A nanobody against the MntA antitoxin of Lysinibacillus

The surface covered by this nanobody (VHH) combined one face of a helix, bearing exposed aromatic side chains, with a neighbouring strand and loops rich in acidic residues. It belonged to an MntA family adenylyltransferase, the antitoxin of a type VII toxin-antitoxin system in Lysinibacillus. Every structure and binding outcome described here came from prediction, with no measurement behind it.

Target sequence, possibly one domain of the protein: MQRNWQKVVVEKLATAVKPAFVIVFGYYARGSAREDSDLDIAYFADKPLSSYERFLLAGEIAQACNVDIDLVDMKTVDTVFAAQIFSSGMVIDR

Starting nanobody: QVQLVETGGGLVQPGGSLRLSCTASGFNFSVFRMTWYRQAPGKQRELVAVISGIRGSTNYTDSVRGRFTISRDNTKNMVYLQMNSLKPEDTAVYYCNVRGSESWGQGTQVTVSS

In silico complex, binder last:
């Protein structure tokens, strides 16, 4: 995994969508990530991406960070999932 | 555009084996997690196996663990499912998928029957 992955994630997202915030959630946020864990990233931005564009962006981030990525647009999740992300996630860009 | 084409299904006796193949295109295959799902008639689509893109790590649903093996060939953009010790309850249409694409192939039928 890239040594500065938080900076890389923030920079890639800033270039693509200029998010209001970025949250790491799941195993990485809980400190229980293993070598094979996905890096789960959520972002909120006014600029829309299609599902395909977001999928390609996830691939770019995964290559740059050398880790499997799950990339979530906060505008596309239901309220239960959003609450879980906010309650258990770690904000890495505000 | 993401495209996924599953092949290798067929009719096989209980205890038999099949190897499924999935050809992927339209994305940088090597960095994405690939998943096999299956759907029996009248049932919801269920996860069978996953393989990570970056690390190649694998995981399985409990009912197939030890019998099925997921693998990938990043040079050919292919993912495989080796299915051994097949049981009638493995009868389903099998689909490969990549999370986040919202694209599905036609699937490949696996039928396990005497």
């Amino acid at each position: 995994m890239q040594r500065n992955w938080q900076k890389v994630v923030v920079e890639k997202l800033a270039t693509a969508v200029k998010p209001a915030f970025v949250i790491v959630f799941g195993y990485y946020a809980r400190g229980s990530a293993r070598e094979d864990s996905d890096l789960d990233i959520a972002y909120f931005a006014d600029k829309p991406l299609s599902s395909y564009e977001r999928f390609l962006l996830a691939g770019e981030i995964a290559q740059a960070c050398n880790v499997d990525i799950d990339l979530v647009d906060m505008k596309t999740v239901d309220t239960v999932f959003a609450a879980q992300i906010f309650s258990s996630g770690m904000v890495i860009d505000r | 555009q993401v495209q996924l084409v599953e092949t290798g299904g067929g009719l096989v006796q209980p205890g038999g084996s099949l190897r499924l193949s999935c050809t992927a295109s339209g994305f940088n295959f090597s960095v994405f997690r690939m998943t096999w799902y299956r759907q029996a008639p009248g049932k919801q689509r269920e996860l069978v196996a996953v393989i990570s893109g970056i690390r190649g790590s694998t995981n399985y649903t409990d009912s197939v663990r030890g019998r099925f093996t997921i693998s990938r060939d990043n040079t050919k953009n292919m993912v495989y499912l080796q299915m051994n010790s097949l049981k009638p309850e493995d009868t389903a249409v099998y689909y490969c998928n990549v999370r986040g694409s919202e694209s599905w192939g036609q699937g490949t039928q696996v039928t396990v029957s005497s």

Residues are numbered sequentially along each chain, without an antibody numbering scheme. At the start, the nanobody's N-terminus, CDR1 and part of CDR3 lay against the target helix around Y52, F55 and G59. CDR2 met the target loops at E35 and N66 to D68, while nanobody R33 and R99 paired with target D38 and D70. Each variant added one substitution to the best design so far and was compared with that design.

The substitution G100A, in CDR3, was predicted to be damaging. The glycine had only grazed target S51 and F55, and the alanine variant could not be placed reliably on the target. Such slight contacts did not explain the loss, and glycine stayed.

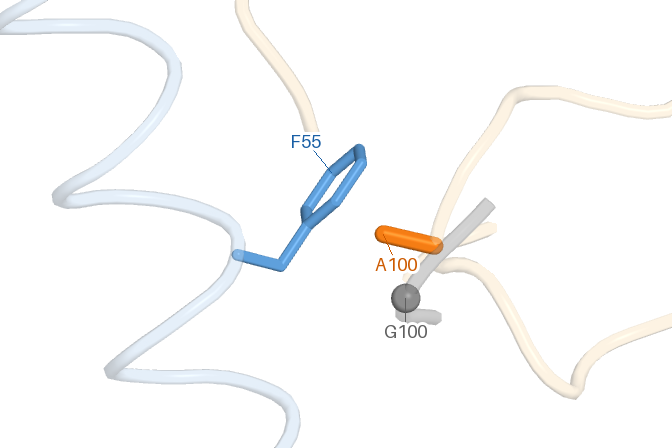
G100A beside target F55, with the old side chain in gray, the new one in orange and target residues in blue. Each close-up shows one of several predicted models, with close polar atoms joined by dashes; the text follows the consensus of the predictions, so the two can differ.

With S101N, one position along, predicted affinity was lower. The serine had rested against the ring of target F55, and the variant had no dependable bound structure. A longer polar amide may have fitted poorly beside that ring.

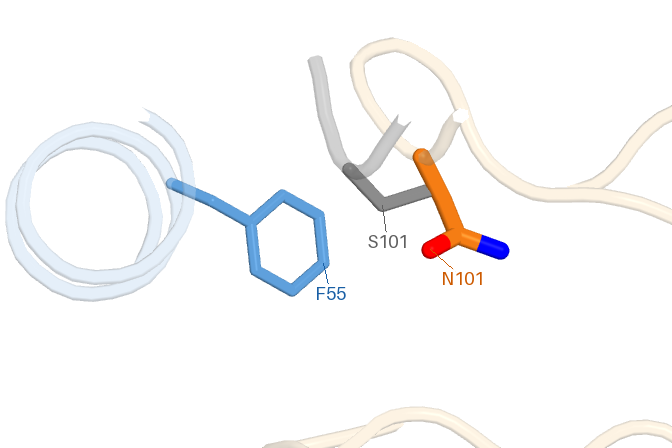
S101N beside target F55.

V31I, in CDR1, made computed binding go down. Valine had lain against G59 and Q63 of the target helix, whereas the isoleucine variant's placement was uncertain. There may have been little room for an extra carbon so close to the helix.

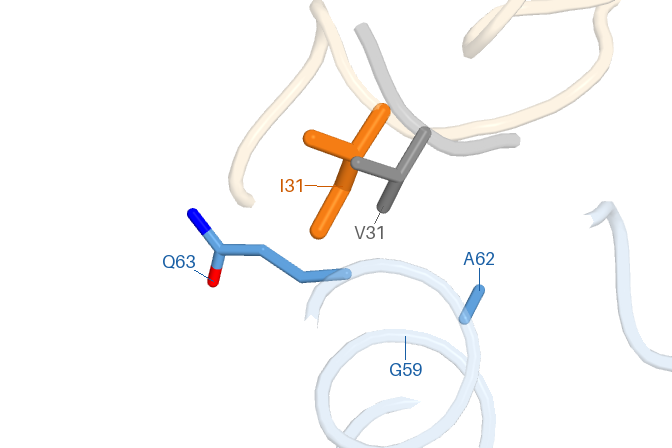
V31I with target G59, A62 and Q63.

The predicted effect of F32N, also in CDR1, was negative. Phenylalanine had covered target F55 and G59, and no convincing complex emerged with asparagine. A glycine leaves a shallow hollow on a helix, which a flat ring probably filled better than a small amide could.

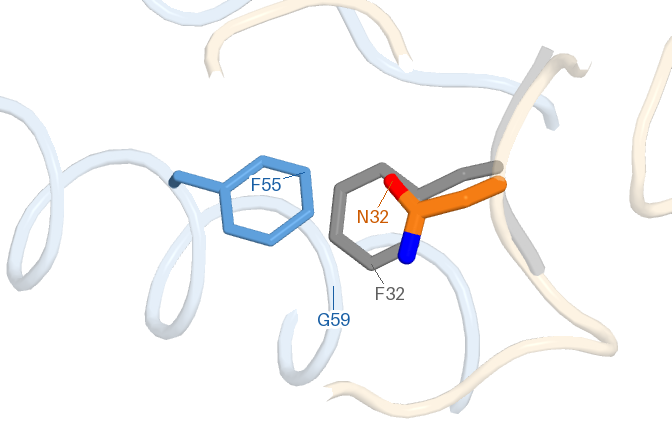
F32N with target F55 and G59.

I54F, in CDR2, was predicted to be advantageous. Isoleucine had contacted target N66, V67 and D68, with a backbone hydrogen bond to D68. Phenylalanine lost that bond but kept the packing and reached target A62, while nanobody R55 gained a salt bridge to target E35. Broader coverage and the new charge pair plausibly outweighed the loss, and this variant became the best design so far.

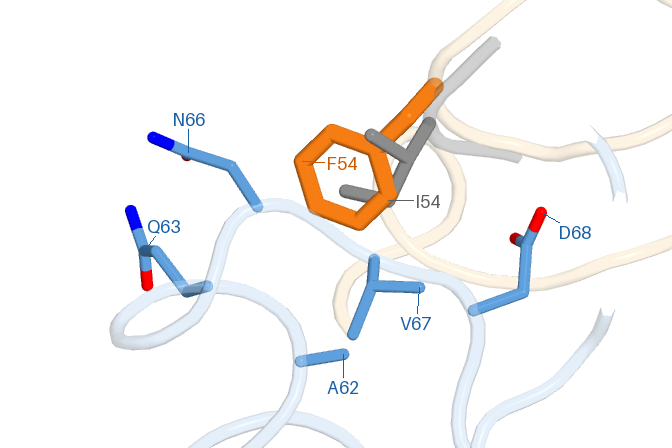
I54F with target A62, Q63, N66, V67 and D68.

When V31I was tried on this new background, predicted affinity was again lower. Valine now touched target A62 as well as G59 and Q63, and isoleucine once more left the binding mode unresolved. The repetition supported the idea of a snug site, and valine was retained.

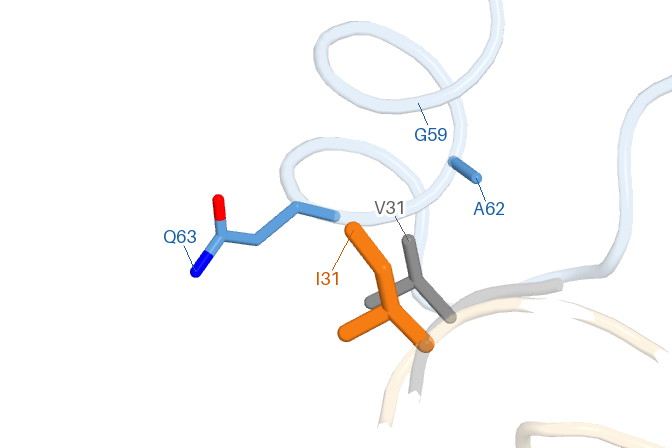
V31I in the F54 background, with target G59, A62 and Q63.

R33L, in CDR1, sent computed binding sharply down. Arginine had formed a salt bridge with target D38, and the leucine variant found no well-defined position. Putting an uncharged, hydrophobic group beside the carboxylates probably removed an important anchor.

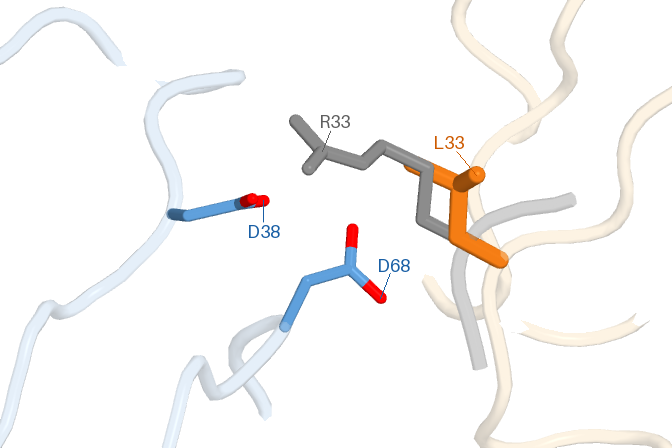
R33L with target D38 and D68.

R99N, in CDR3, was predicted to be tolerated, with essentially no change. Arginine had formed salt bridges with target D38 and D70, while asparagine merely brushed target F55 and I69. Nanobody R55 gained a hydrogen bond to the backbone of target E35, which may have compensated in part. These salt bridges thus appeared dispensable, but without a gain the arginine was kept.

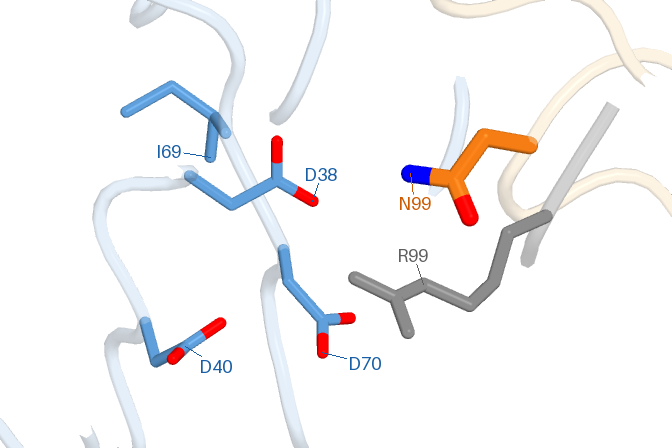
R99N with target D38, D40, I69 and D70.

For F32Y, the predicted effect was strongly positive. Tyrosine preserved the ring's packing against target F55 and G59 and added hydrogen bonds to the backbone of both. Nanobody R33 also gained a salt bridge to target D68. The hydroxyl seemed to secure a ring that already fitted, and the variant was carried forward as the best design so far.

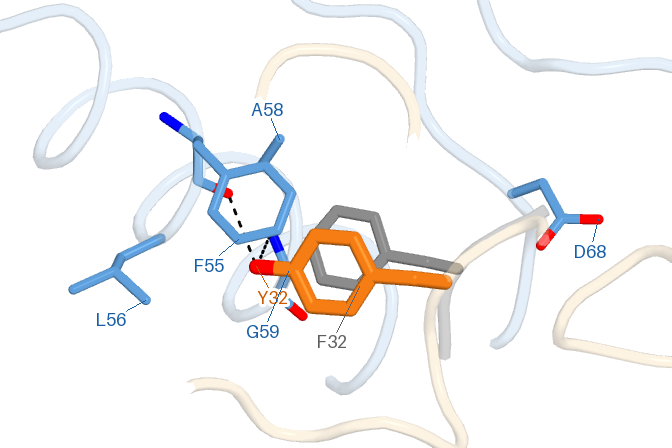
F32Y with target F55, L56, A58, G59 and D68.

With F27M, in CDR1, computed binding went down. Methionine touched target F55 as phenylalanine had, but nanobody V2 lost its contact with target Y52, and nanobody R99 its packing against target D70. A flexible chain may have supported the surrounding interface less well than a rigid ring.

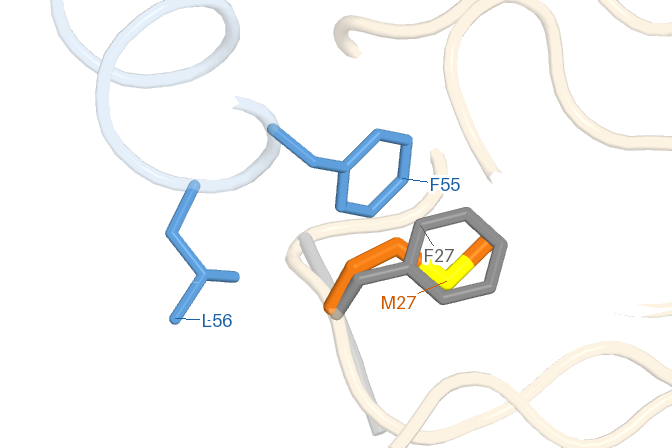
F27M with target F55 and L56.

Y32W was predicted to be severely damaging. Tryptophan still covered target F55 and G59 and reached A58, but lacked tyrosine's hydrogen bonds to the helix backbone. Nanobody V31 gained contact with target A62, while nanobody S57 and S101 lost theirs with target D36 and F55, respectively. Extra ring surface was apparently a poor exchange for the hydroxyl.

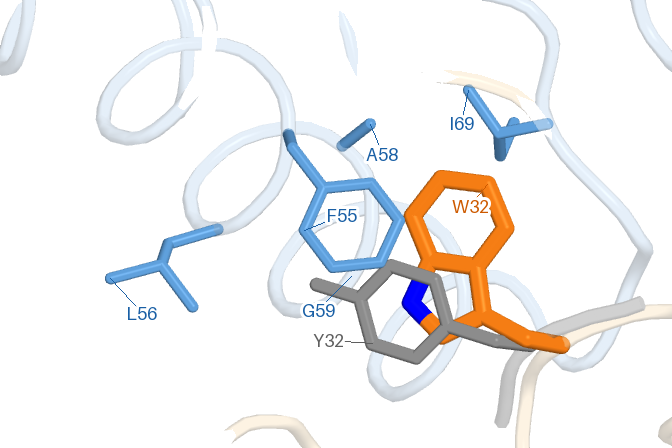
Y32W with target F55, L56, A58, G59 and I69.

Predicted affinity was also much lower with Y32I. This branched aliphatic residue offered neither the flat ring nor the hydroxyl that had engaged target F55 and G59, and the complex could not be modelled with confidence. Hydrophobicity alone seemed insufficient here.

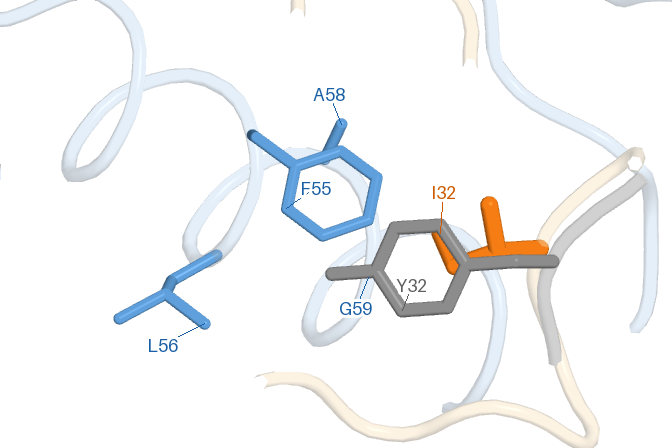
Y32I with target F55, L56, A58 and G59.

Y32S had a large negative predicted effect. Serine retained a hydroxyl, but was probably too short to reach the backbone of target F55 and G59 or to cover them, and no trustworthy arrangement was found. Tyrosine remained in place.

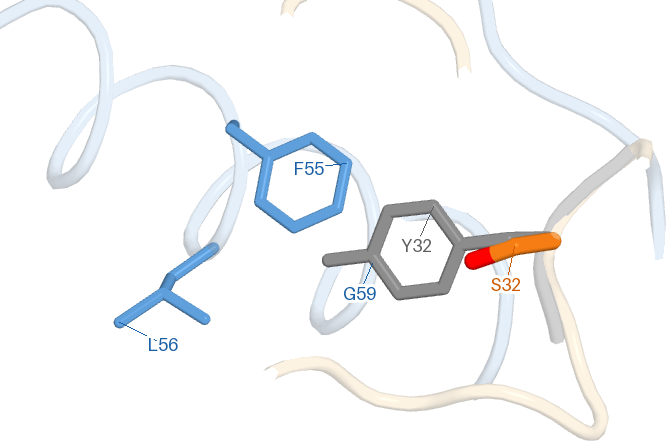
Y32S laid onto the earlier design's pose, with target F55, L56 and G59.

With R33K, computed binding went up. Arginine had formed salt bridges to target D38 and D68, whereas lysine kept the one to D38 and simply lay against D68. Nanobody R99 gained a hydrogen bond to the backbone of target I69. The contacts did not fully explain the gain, though a slimmer cation may have let neighbouring residues settle better. This became the best design so far.

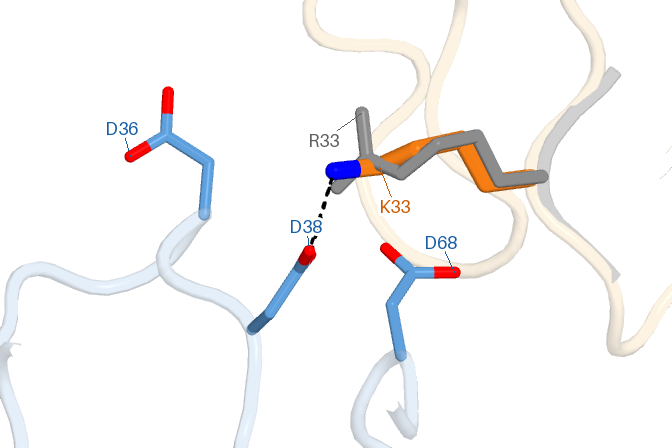
R33K with target D36, D38 and D68.

F27W was predicted to be highly damaging. Phenylalanine had sat against target F55, and the tryptophan variant had no reliable docked position. Its fused rings may have been too bulky for that space.

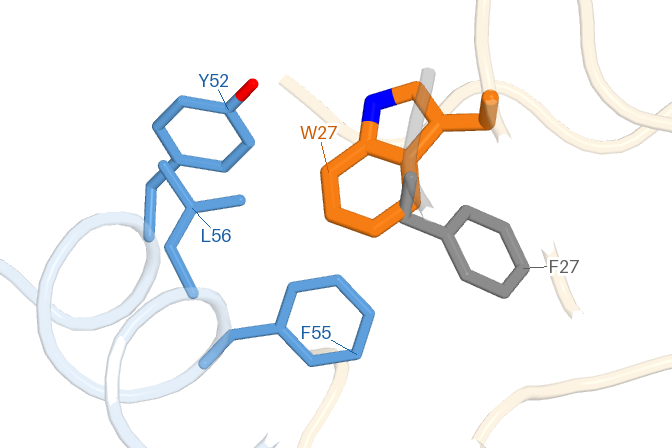
F27W with target Y52, F55 and L56.

G100N left predicted affinity about unchanged. Where glycine had scarcely met target S51 and F55, asparagine made a hydrogen bond to target D70. An exposed hydrogen bond often gains little because it replaces one to water. Glycine was kept, although the result suggested that size alone had not caused the earlier loss with alanine.

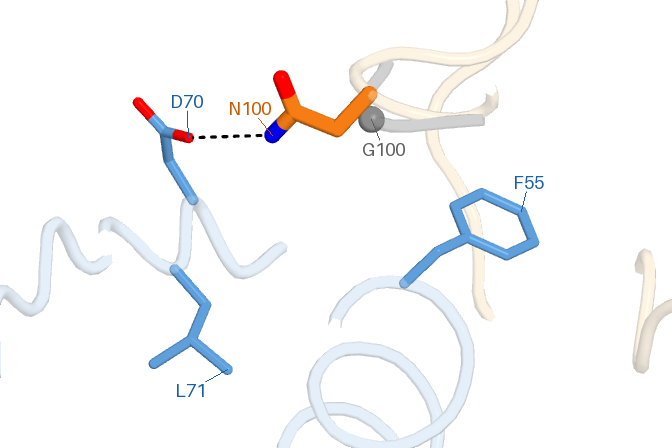
G100N with target F55, D70 and L71.

After F27L, computed binding fell steeply. Leucine kept phenylalanine's contact with target F55 and added L56, and nanobody R55 gained a hydrogen bond to the backbone of target E35. However, nanobody V2 and G26 lost their hold on target Y52, and nanobody Y32 lost its hydrogen bond to target G59. As with methionine, the losses lay elsewhere, suggesting that phenylalanine helped to position its neighbours.

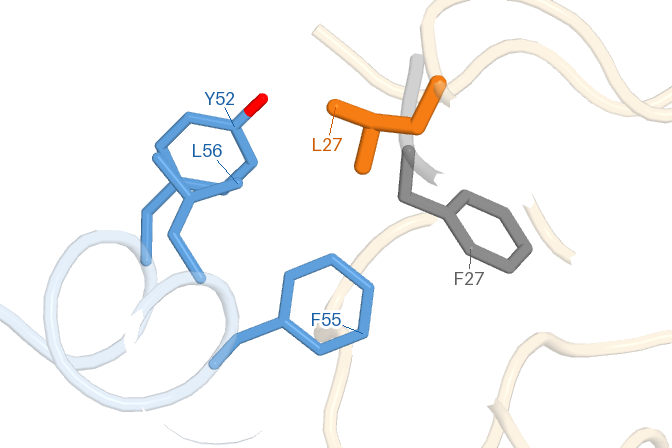
F27L with target Y52, F55 and L56.

The best design overall carried F32Y, R33K and I54F. Its predicted affinity was much higher than that of the starting nanobody, and its interface was modelled with confidence.

Final nanobody: QVQLVETGGGLVQPGGSLRLSCTASGFNFSVYKMTWYRQAPGKQRELVAVISGFRGSTNYTDSVRGRFTISRDNTKNMVYLQMNSLKPEDTAVYYCNVRGSESWGQGTQVTVSS

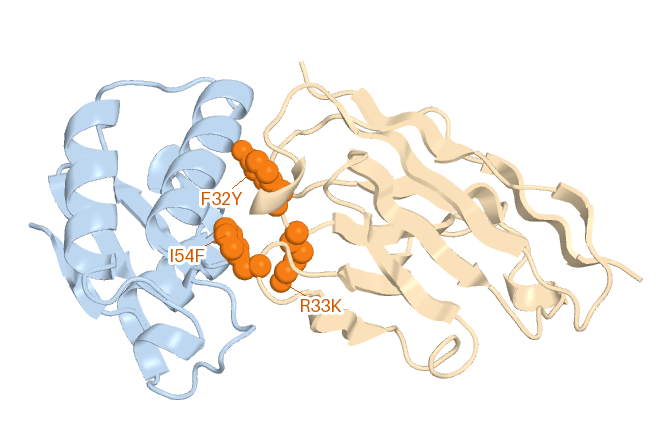
The final complex, with the target in pale blue, the nanobody in pale orange and the side chains that differ from the start as orange spheres.

Against this target, the predictions favored closely fitted aromatic residues along the helix and a positive charge beside the acidic loops. Nanobody position 32 did best with tyrosine, which both covered target F55 and G59 and bonded to their backbone. Position 27 favored phenylalanine against target F55, and position 54 favored phenylalanine over isoleucine across target A62 and N66 to D68. Position 33 called for a cation facing target D38, with lysine ahead of arginine.

The predictions argued against removing that charge, enlarging nanobody V31 or S101, placing alanine at position 100, or exchanging Y32 or F27 for bulkier or non-aromatic residues. Positions 99 and 100 each accepted asparagine without benefit. An added contact was no assurance of higher predicted affinity, particularly when the hydrogen bonds to the target helix were lost in exchange.